The surface this binder covers lies on an AsnC family transcriptional regulator from Exiguobacterium and consists mainly of two helical stretches and an adjoining loop. The binder is a nanobody, with three binding loops called CDR1, CDR2 and CDR3.

Target sequence: MDQIDQQIVRILQDDARIPWSELGRQIGLSAPAVIERVRKMEDAGIIEGFRAVINPEALAQGLLAIVMFEETRCAGLIEFCKGHPEVVECHRLTGSYNFMVKLQTASVATLERFLDDASVYGKPSTWIRLSTPVPFTGYTI

Starting nanobody: EVQLVESGGGLVQTGDSLRLSCAASGSSVSPGMMAWFRQAPGKQRELVARVYGAGYAEYADFAKVRFTISRDTAKQTVYLQMSSLRPEDTAVYYCAVFYNRLYYWGQGTQVTVSS

A model of the two together, with the target as the first chain:
């Protein structure tokens, strides 16, 4: 990834809907040249995709919980998480906690039901997110 | 490769009951969430009810009293028992399964409720 590709990625992390001509103007390239570089980065797996960032409150799912599991039935927990739409991330970890699950859900009641259902796959410990002072907004390039 | 086949739709009269069935097949079918949606003519598709792997169910407000969702995990089948049907329940009813960030949809079954 050269310096021009780095500039493109920095701009796209801030505004993925920027017109290609405007991105090109900011970095001194034509729109076709930007498009080709973006396509090459997608083909190379450097850019993995583009997604809308959704406010969970708009979905009535404003409760974020971090659920750590120990003593897991690993394959079963993975399949359970894949089948549960409120699971937004599931990470397999080193150490005594084998998995970390991020659950975006509506309430303490729906959280409790998730925990009850998940407990056959491991021993959960739960933290409710109070706030996110430093949110993910991209990587430093 | 998850395939969903709905059955049990038809033409009925106001006040009748119907039971919809949806069988899921495919090598990767999991005990994930299963749901029923409906789409009336000229309207957007809307959730009717959903059931999670352990059997907990959630209902749209219009469905809470008259409809019951259930599942048979061994048969990979979800059911919608509809009672006290009204003309406004006329719609195509769709089965859905959530797996790995995607919904998979059936072809739909028509339910028509005459007055």
């Amino acid at each position: 990834m050269d310096q021009i590709d780095q500039q493109i990625v920095r701009i796209l992390q801030d505004d993925a809907r920027i017109p290609w001509s405007e991105l090109g103007r900011q970095i001194g390239l034509s729109a076709p040249a930007v498009i080709e570089r973006v396509r090459k980065m997608e083909d190379a797996g450097i850019i993995e995709g583009f997604r809308a960032v959704i406010n969970p409150e708009a979905l009535a799912q404003g409760l974020l919980a971090i659920v750590m599991f120990e003593e897991t039935r690993c394959a079963g927990l993975i399949e359970f998480c894949k089948g549960h739409p409120e699971v937004v991330e599931c990470h397999r970890l080193t150490g005594s906690y084998n998995f970390m699950v991020k659950l975006q859900t509506a309430s303490v009641a729906t959280l409790e039901r998730f925990l009850d259902d998940a407990s056959v796959y491991g021993k959960p410990s739960t933290w409710i997110r109070l706030s996110t002072p430093v949110p993910f907004t991209g990587y430093t390039i | 490769e998850v395939q969903l086949v709905e059955s049990g739709g038809g033409l009925v009269q106001t006040g009748d009951s119907l039971r919809l069935s949806c069988a899921a097949s495919g090598s990767s079918v999991s005990p994930g969430m299963m749901a029923w949606f409906r789409q009336a003519p000229g309207k957007q598709r809307e959730l009717v009810a959903r059931v999670y792997g352990a059997g907990y169910a959630e209902y749209a407000d219009f469905a809470k009293v008259r409809f019951t969702i259930s599942r048979d995990t061994a048969k990979q089948t979800v059911y919608l028992q509809m009672s006290s049907l009204r003309p406004e329940d006329t719609a195509v009813y769709y089965c859905a399964v959530f797996y790995n960030r995607l919904y998979y949809w059936g072809q739909g079954t028509q339910v028509t409720v005459s007055s």

All structures and outcomes here are computed, with a model's score standing in for measured binding. Numbering runs sequentially along each chain rather than following an antibody scheme. Substitutions are always in the binder, and each step is compared with the current lead, initially the starting nanobody.

Step 1. Binder Gly32 grazes target Gly83, Tyr56 hydrogen-bonds to target Arg113, and Phe98 rests on target Gly83, His84 and Pro85. What do Gly32Ala, Tyr56Arg and Phe98Glu do together?

Prediction: A large loss, with no reliable placement on the target. Arginine facing arginine could repel, and glutamate is a poor stand-in for a packing ring, but their effects cannot be separated.

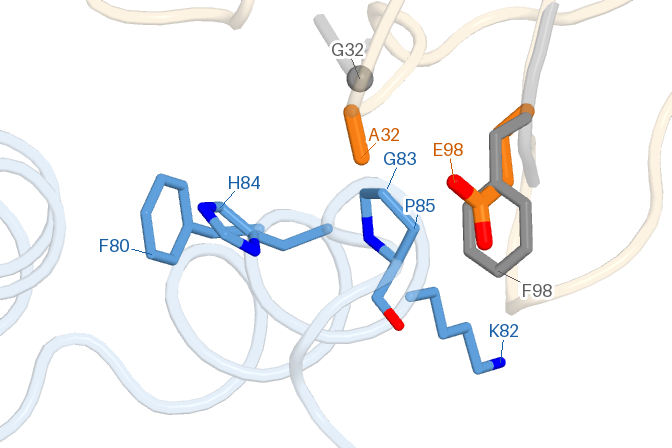
Phe98Glu and Gly32Ala, overlaid on the earlier pose near target Gly83, His84 and Pro85, with old side chains gray, new ones orange and target residues blue. Dashes in these pictures mark polar contacts in a single prediction; the text follows the consensus of the predictions, so the two can differ.

Step 2. Binder Tyr52 lies against target His84 and Pro85, Tyr56 against target Arg113, and Tyr99 against target Glu79 and Lys82. How do Tyr52Arg, Tyr56His and Tyr99Lys fare?

Prediction: The variant is far inferior by the score, and its position is uncertain. Giving up three tyrosines at once may remove too much packing surface.

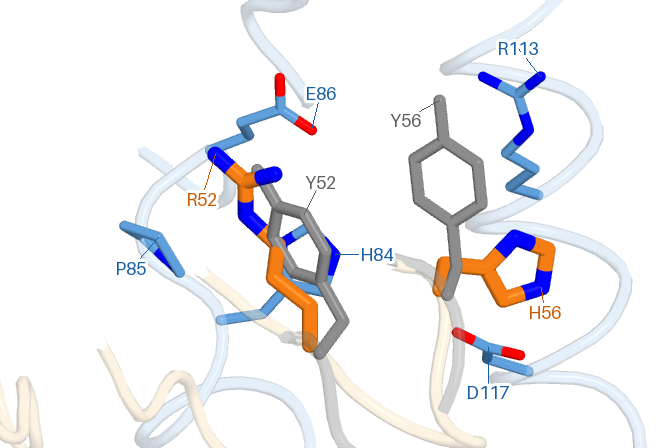
Tyr52Arg and Tyr56His, overlaid on the earlier pose near target His84, Pro85 and Arg113.

Step 3. Gly32, in CDR1, makes only glancing contact with target Gly83. What follows from Gly32Tyr alone?

Prediction: A large gain makes this the current lead. The tyrosine packs against target Glu79 and Gly83 and hydrogen-bonds to Glu79, while binder Pro31 gains contact with target Phe80 and binder Asn100 loses its packing on target Lys82. Because Gly83 has no side chain, it probably leaves room for a ring to lie against the helix.

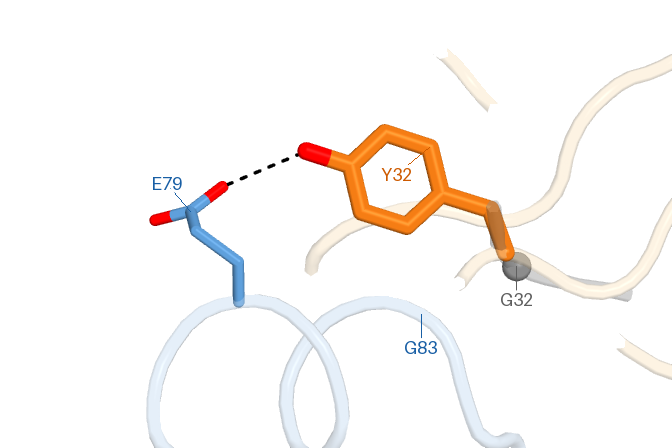
Gly32Tyr beside target Glu79 and Gly83.

Step 4. Binder Tyr32 now covers target Glu79 and Gly83. What is the effect of Tyr32Trp?

Prediction: This is a much poorer predicted binder, with no dependable pose. Tryptophan's double ring may be the wrong size or shape for the site.

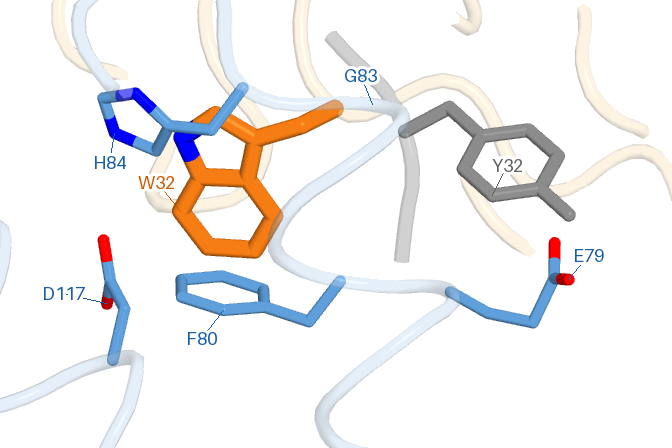
Tyr32Trp among target Glu79, Phe80, Gly83 and His84.

Step 5. Binder Tyr52 packs on target His84 and Pro85, Ala54 brushes target Asp117, and Tyr99 hydrogen-bonds to target Glu79. What comes of Tyr52Gln, Ala54Gln and Tyr99Glu?

Prediction: The combination brings a large loss. The binder shifts, both glutamines make only marginal contact, and its Tyr32 leaves target Glu79 for Phe80 and His84. The new Glu99 sits near target Glu79, so repulsion may add to the cost of lost packing.

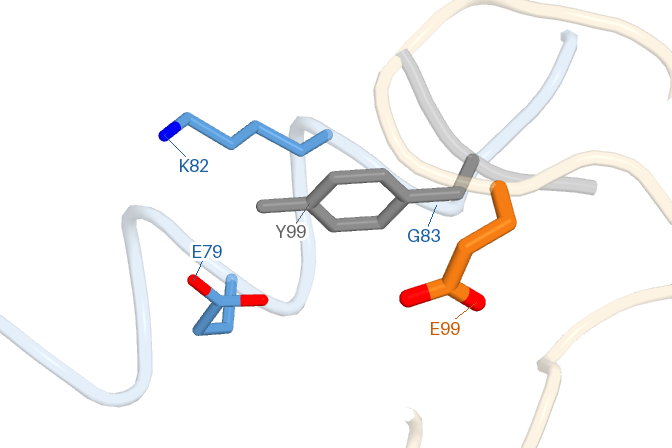
Tyr99Glu near target Glu79, Lys82 and Gly83.

Step 6. Binder Tyr52 meets target His84 and Pro85. What happens when Tyr52Phe removes its hydroxyl?

Prediction: The score is essentially unchanged, and the current lead stays. Phenylalanine keeps both contacts, suggesting that the ring does the work.

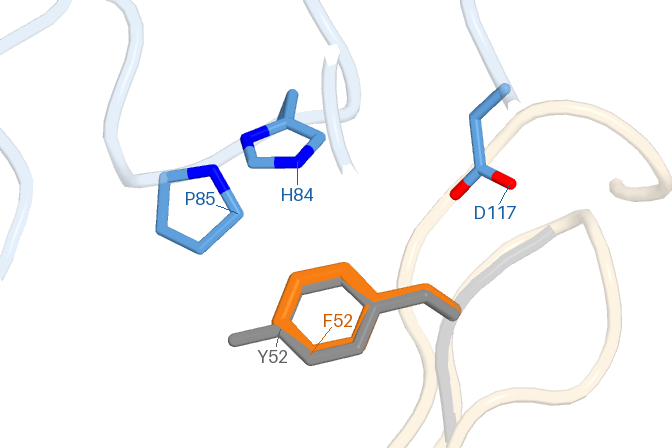
Tyr52Phe against target His84 and Pro85.

Step 7. Binder Tyr32 touches target Gly83 and hydrogen-bonds to the acidic Glu79. Where does Tyr32Arg leave the design?

Prediction: It is far inferior by the score, and no convincing complex emerges. Arginine could in principle pair with glutamate, but a flexible charged chain apparently cannot replace the ring.

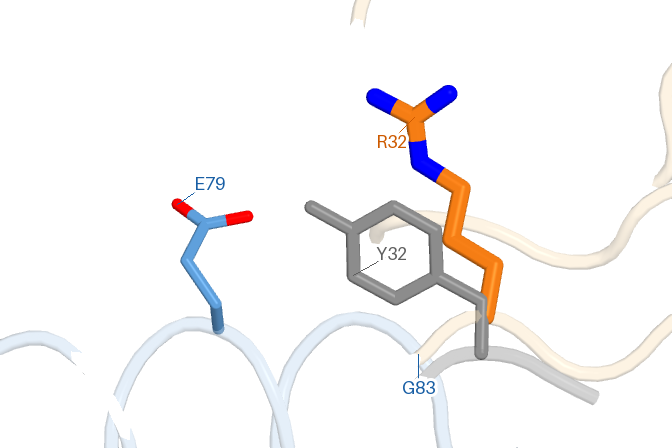
Tyr32Arg near target Glu79 and Gly83.

Step 8. The same tyrosine offers target Glu79 both packing and a hydrogen bond. How does Tyr32Phe compare?

Prediction: The two are about level, so tyrosine is retained. Phenylalanine still packs on target Glu79 and Gly83 without the hydrogen bond. The fit of a six-membered ring therefore seems to explain most of the gain in step 3.

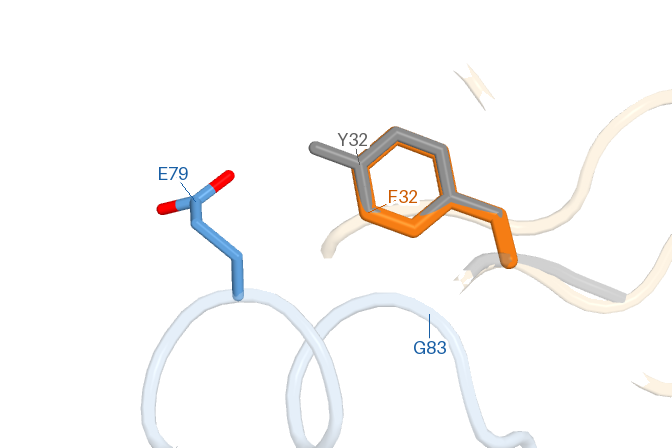
Tyr32Phe against target Glu79 and Gly83.

Step 9. Gly53, in CDR2, scarcely reaches target Asp117. What does Gly53Pro do?

Prediction: This better predicted binder becomes the current lead. Proline packs on target Asp117, the backbone of binder Ala54 hydrogen-bonds to that aspartate, and binder Tyr52 reaches target Arg113. Proline restricts backbone motion and may hold the loop in a shape suited to this helix.

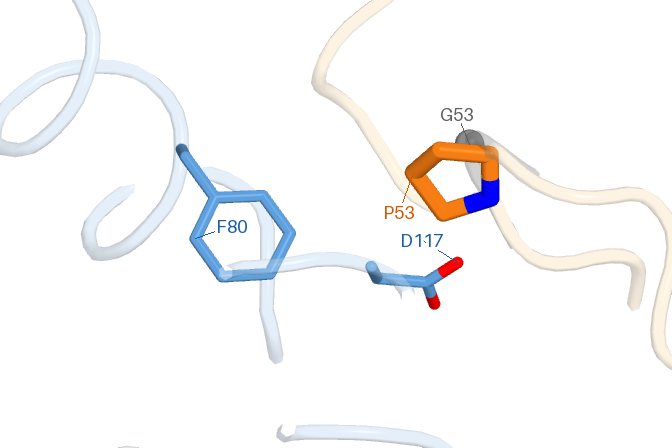
Gly53Pro beside target Phe80 and Asp117.

Step 10. Binder Tyr52 now touches target His84 and Arg113, the Ala54 backbone bonds to target Asp117, and Tyr99 contacts target Glu79 and Lys82. What results from Tyr52Phe, Ala54Arg and Tyr99Trp?

Prediction: A gain, and all three carry forward in the current lead. Phe52 packs on target His84 and Pro85. Arg54 keeps the backbone bond, lies along target Asp116 and Asp117, and hydrogen-bonds to the backbone of Asp116. Trp99 preserves the hydrogen bond to target Glu79 and the packing on Lys82. Arginine plausibly suits the acidic patch, and Tyr52Phe was neutral earlier, but no single substitution can claim the gain.

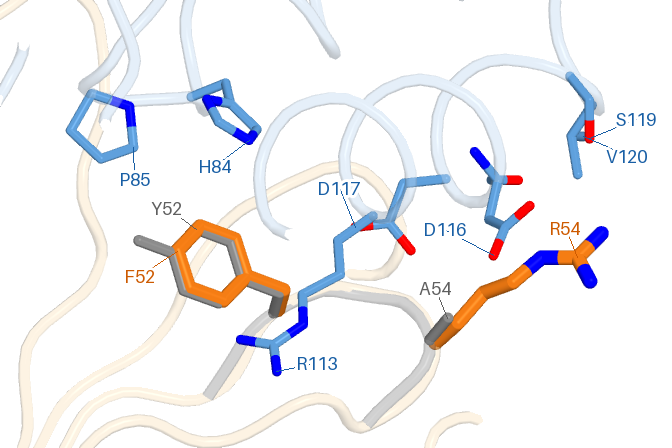
Tyr52Phe and Ala54Arg near target His84, Pro85, Asp116 and Asp117.

Step 11. Binder Arg50 lightly touches target Pro85 and Glu86. How does Arg50Tyr fare?

Prediction: There is little difference, and arginine stays. Tyrosine finds no lasting contact, and binder Phe52 loses its packing on target Pro85. Position 50 appears to be peripheral.

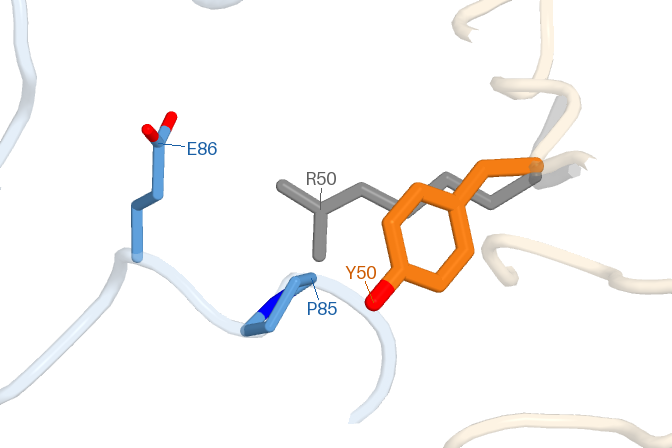
Arg50Tyr near target Pro85 and Glu86.

Step 12. Binder Trp99 hydrogen-bonds to target Glu79 and leans on Lys82. What is the outcome of Trp99Lys?

Prediction: The loss is large. Lysine only skims target Glu79, Lys82 and Gly83, and binder Arg101 loses its hydrogen bond to the backbone of target Val88. A new salt bridge from binder Arg50 to target Glu86 does not compensate. With both charges nearby, this site probably prefers a neutral ring that can pack and donate a hydrogen bond.

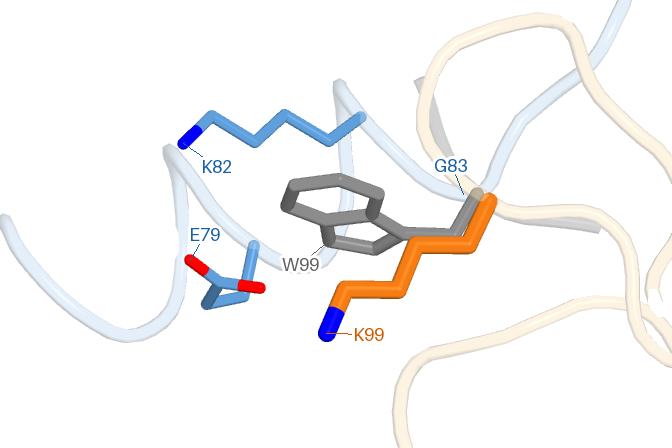
Trp99Lys near target Glu79, Lys82 and Gly83.

Step 13. Binder Tyr32 covers target Glu79 and Gly83, Arg50 grazes target Pro85 and Glu86, and Phe98 packs on target Gly83, His84 and Pro85. What do Tyr32Asn, Arg50Tyr and Phe98Leu yield?

Prediction: A much poorer predicted binder results. Asn32 retains only Gly83, Tyr50 has no stable partner, and Leu98 keeps all of phenylalanine's partners. In CDR2, Arg54 gains a salt bridge to target Asp117 but loses its backbone bond there. The missing ring at 32 is a likely cause, though it is not isolated.

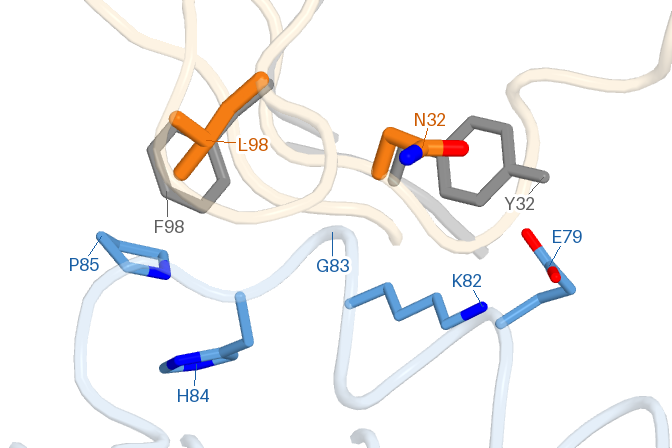
Phe98Leu and Tyr32Asn along target Glu79, Gly83, His84 and Pro85.

Step 14. Binder Pro53 sits against target Phe80 and Asp117, Arg54 against target Asp116 and Asp117, and Phe98 against target Gly83, His84 and Pro85. How do Pro53Phe, Arg54Thr and Phe98Leu compare?

Prediction: The score falls sharply, and the binder has no well-defined placement. Without contacts to inspect, the cause stays open, although losing proline's constraint and arginine's reach could unsettle CDR2.

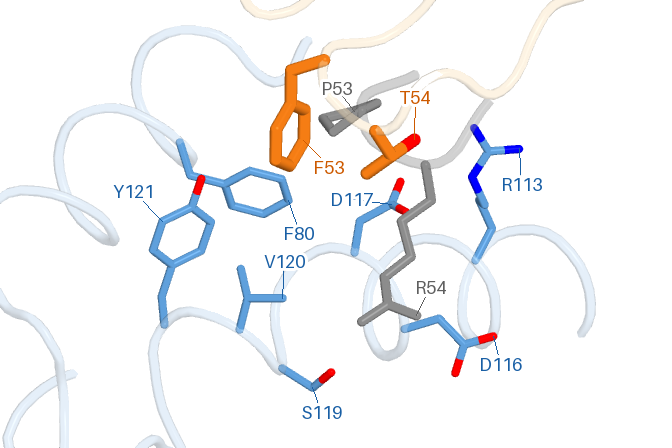
Arg54Thr and Pro53Phe near target Phe80, Asp116 and Asp117.

Step 15. Binder Met33 packs on target Pro85 and forms a backbone-to-backbone hydrogen bond with Gly83. What does Met33Tyr do?

Prediction: It causes a large loss. Tyrosine still touches Pro85, but the binder moves and the backbone bond to Gly83 passes to its Tyr32. That residue loses its hydrogen bond to target Glu79, and binder Pro31 comes away from target Glu79 and Phe80. The rigid ring may not fit where flexible methionine does.

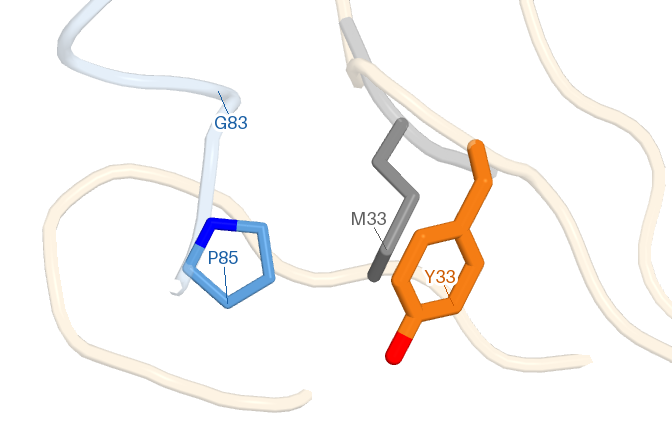
Met33Tyr beside target Gly83 and Pro85.

The best design overall comes from step 10. It carries Gly32Tyr, Tyr52Phe, Gly53Pro, Ala54Arg and Tyr99Trp, and is a far better predicted binder than the starting nanobody, with a confidently modelled interface.

Final nanobody: EVQLVESGGGLVQTGDSLRLSCAASGSSVSPYMMAWFRQAPGKQRELVARVFPRGYAEYADFAKVRFTISRDTAKQTVYLQMSSLRPEDTAVYYCAVFWNRLYYWGQGTQVTVSS

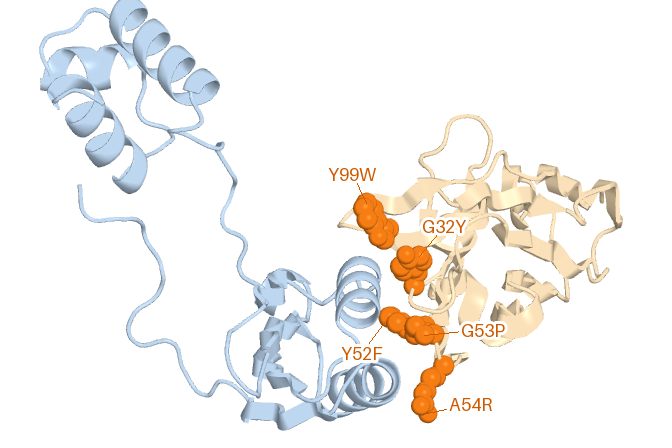
The final complex, with the target pale blue, the binder pale orange and side chains that differ from the start as orange spheres.

The predictions favor aromatic rings around the target's Glu79 to Pro85 stretch. Binder position 32 suits tyrosine or phenylalanine over target Gly83, and position 52 suits either against target His84 and Pro85. Position 99 takes tyrosine or tryptophan beside target Glu79 and Lys82. Binder Phe98 adds packing, though it is never varied alone, while Met33, Asn100 and Arg101 hydrogen-bond to the target's backbone.

On the helix bearing target Asp116 and Asp117, the predictions favor proline at binder position 53. The best design also places Arg54 and Tyr56 there, although their separate contributions are unknown. The choices to avoid are tryptophan or arginine at 32, tyrosine at 33, and lysine or probably glutamate at 99. On this surface, trading a well-seated ring for a charge is predicted to cost binding even when an opposite charge lies close by.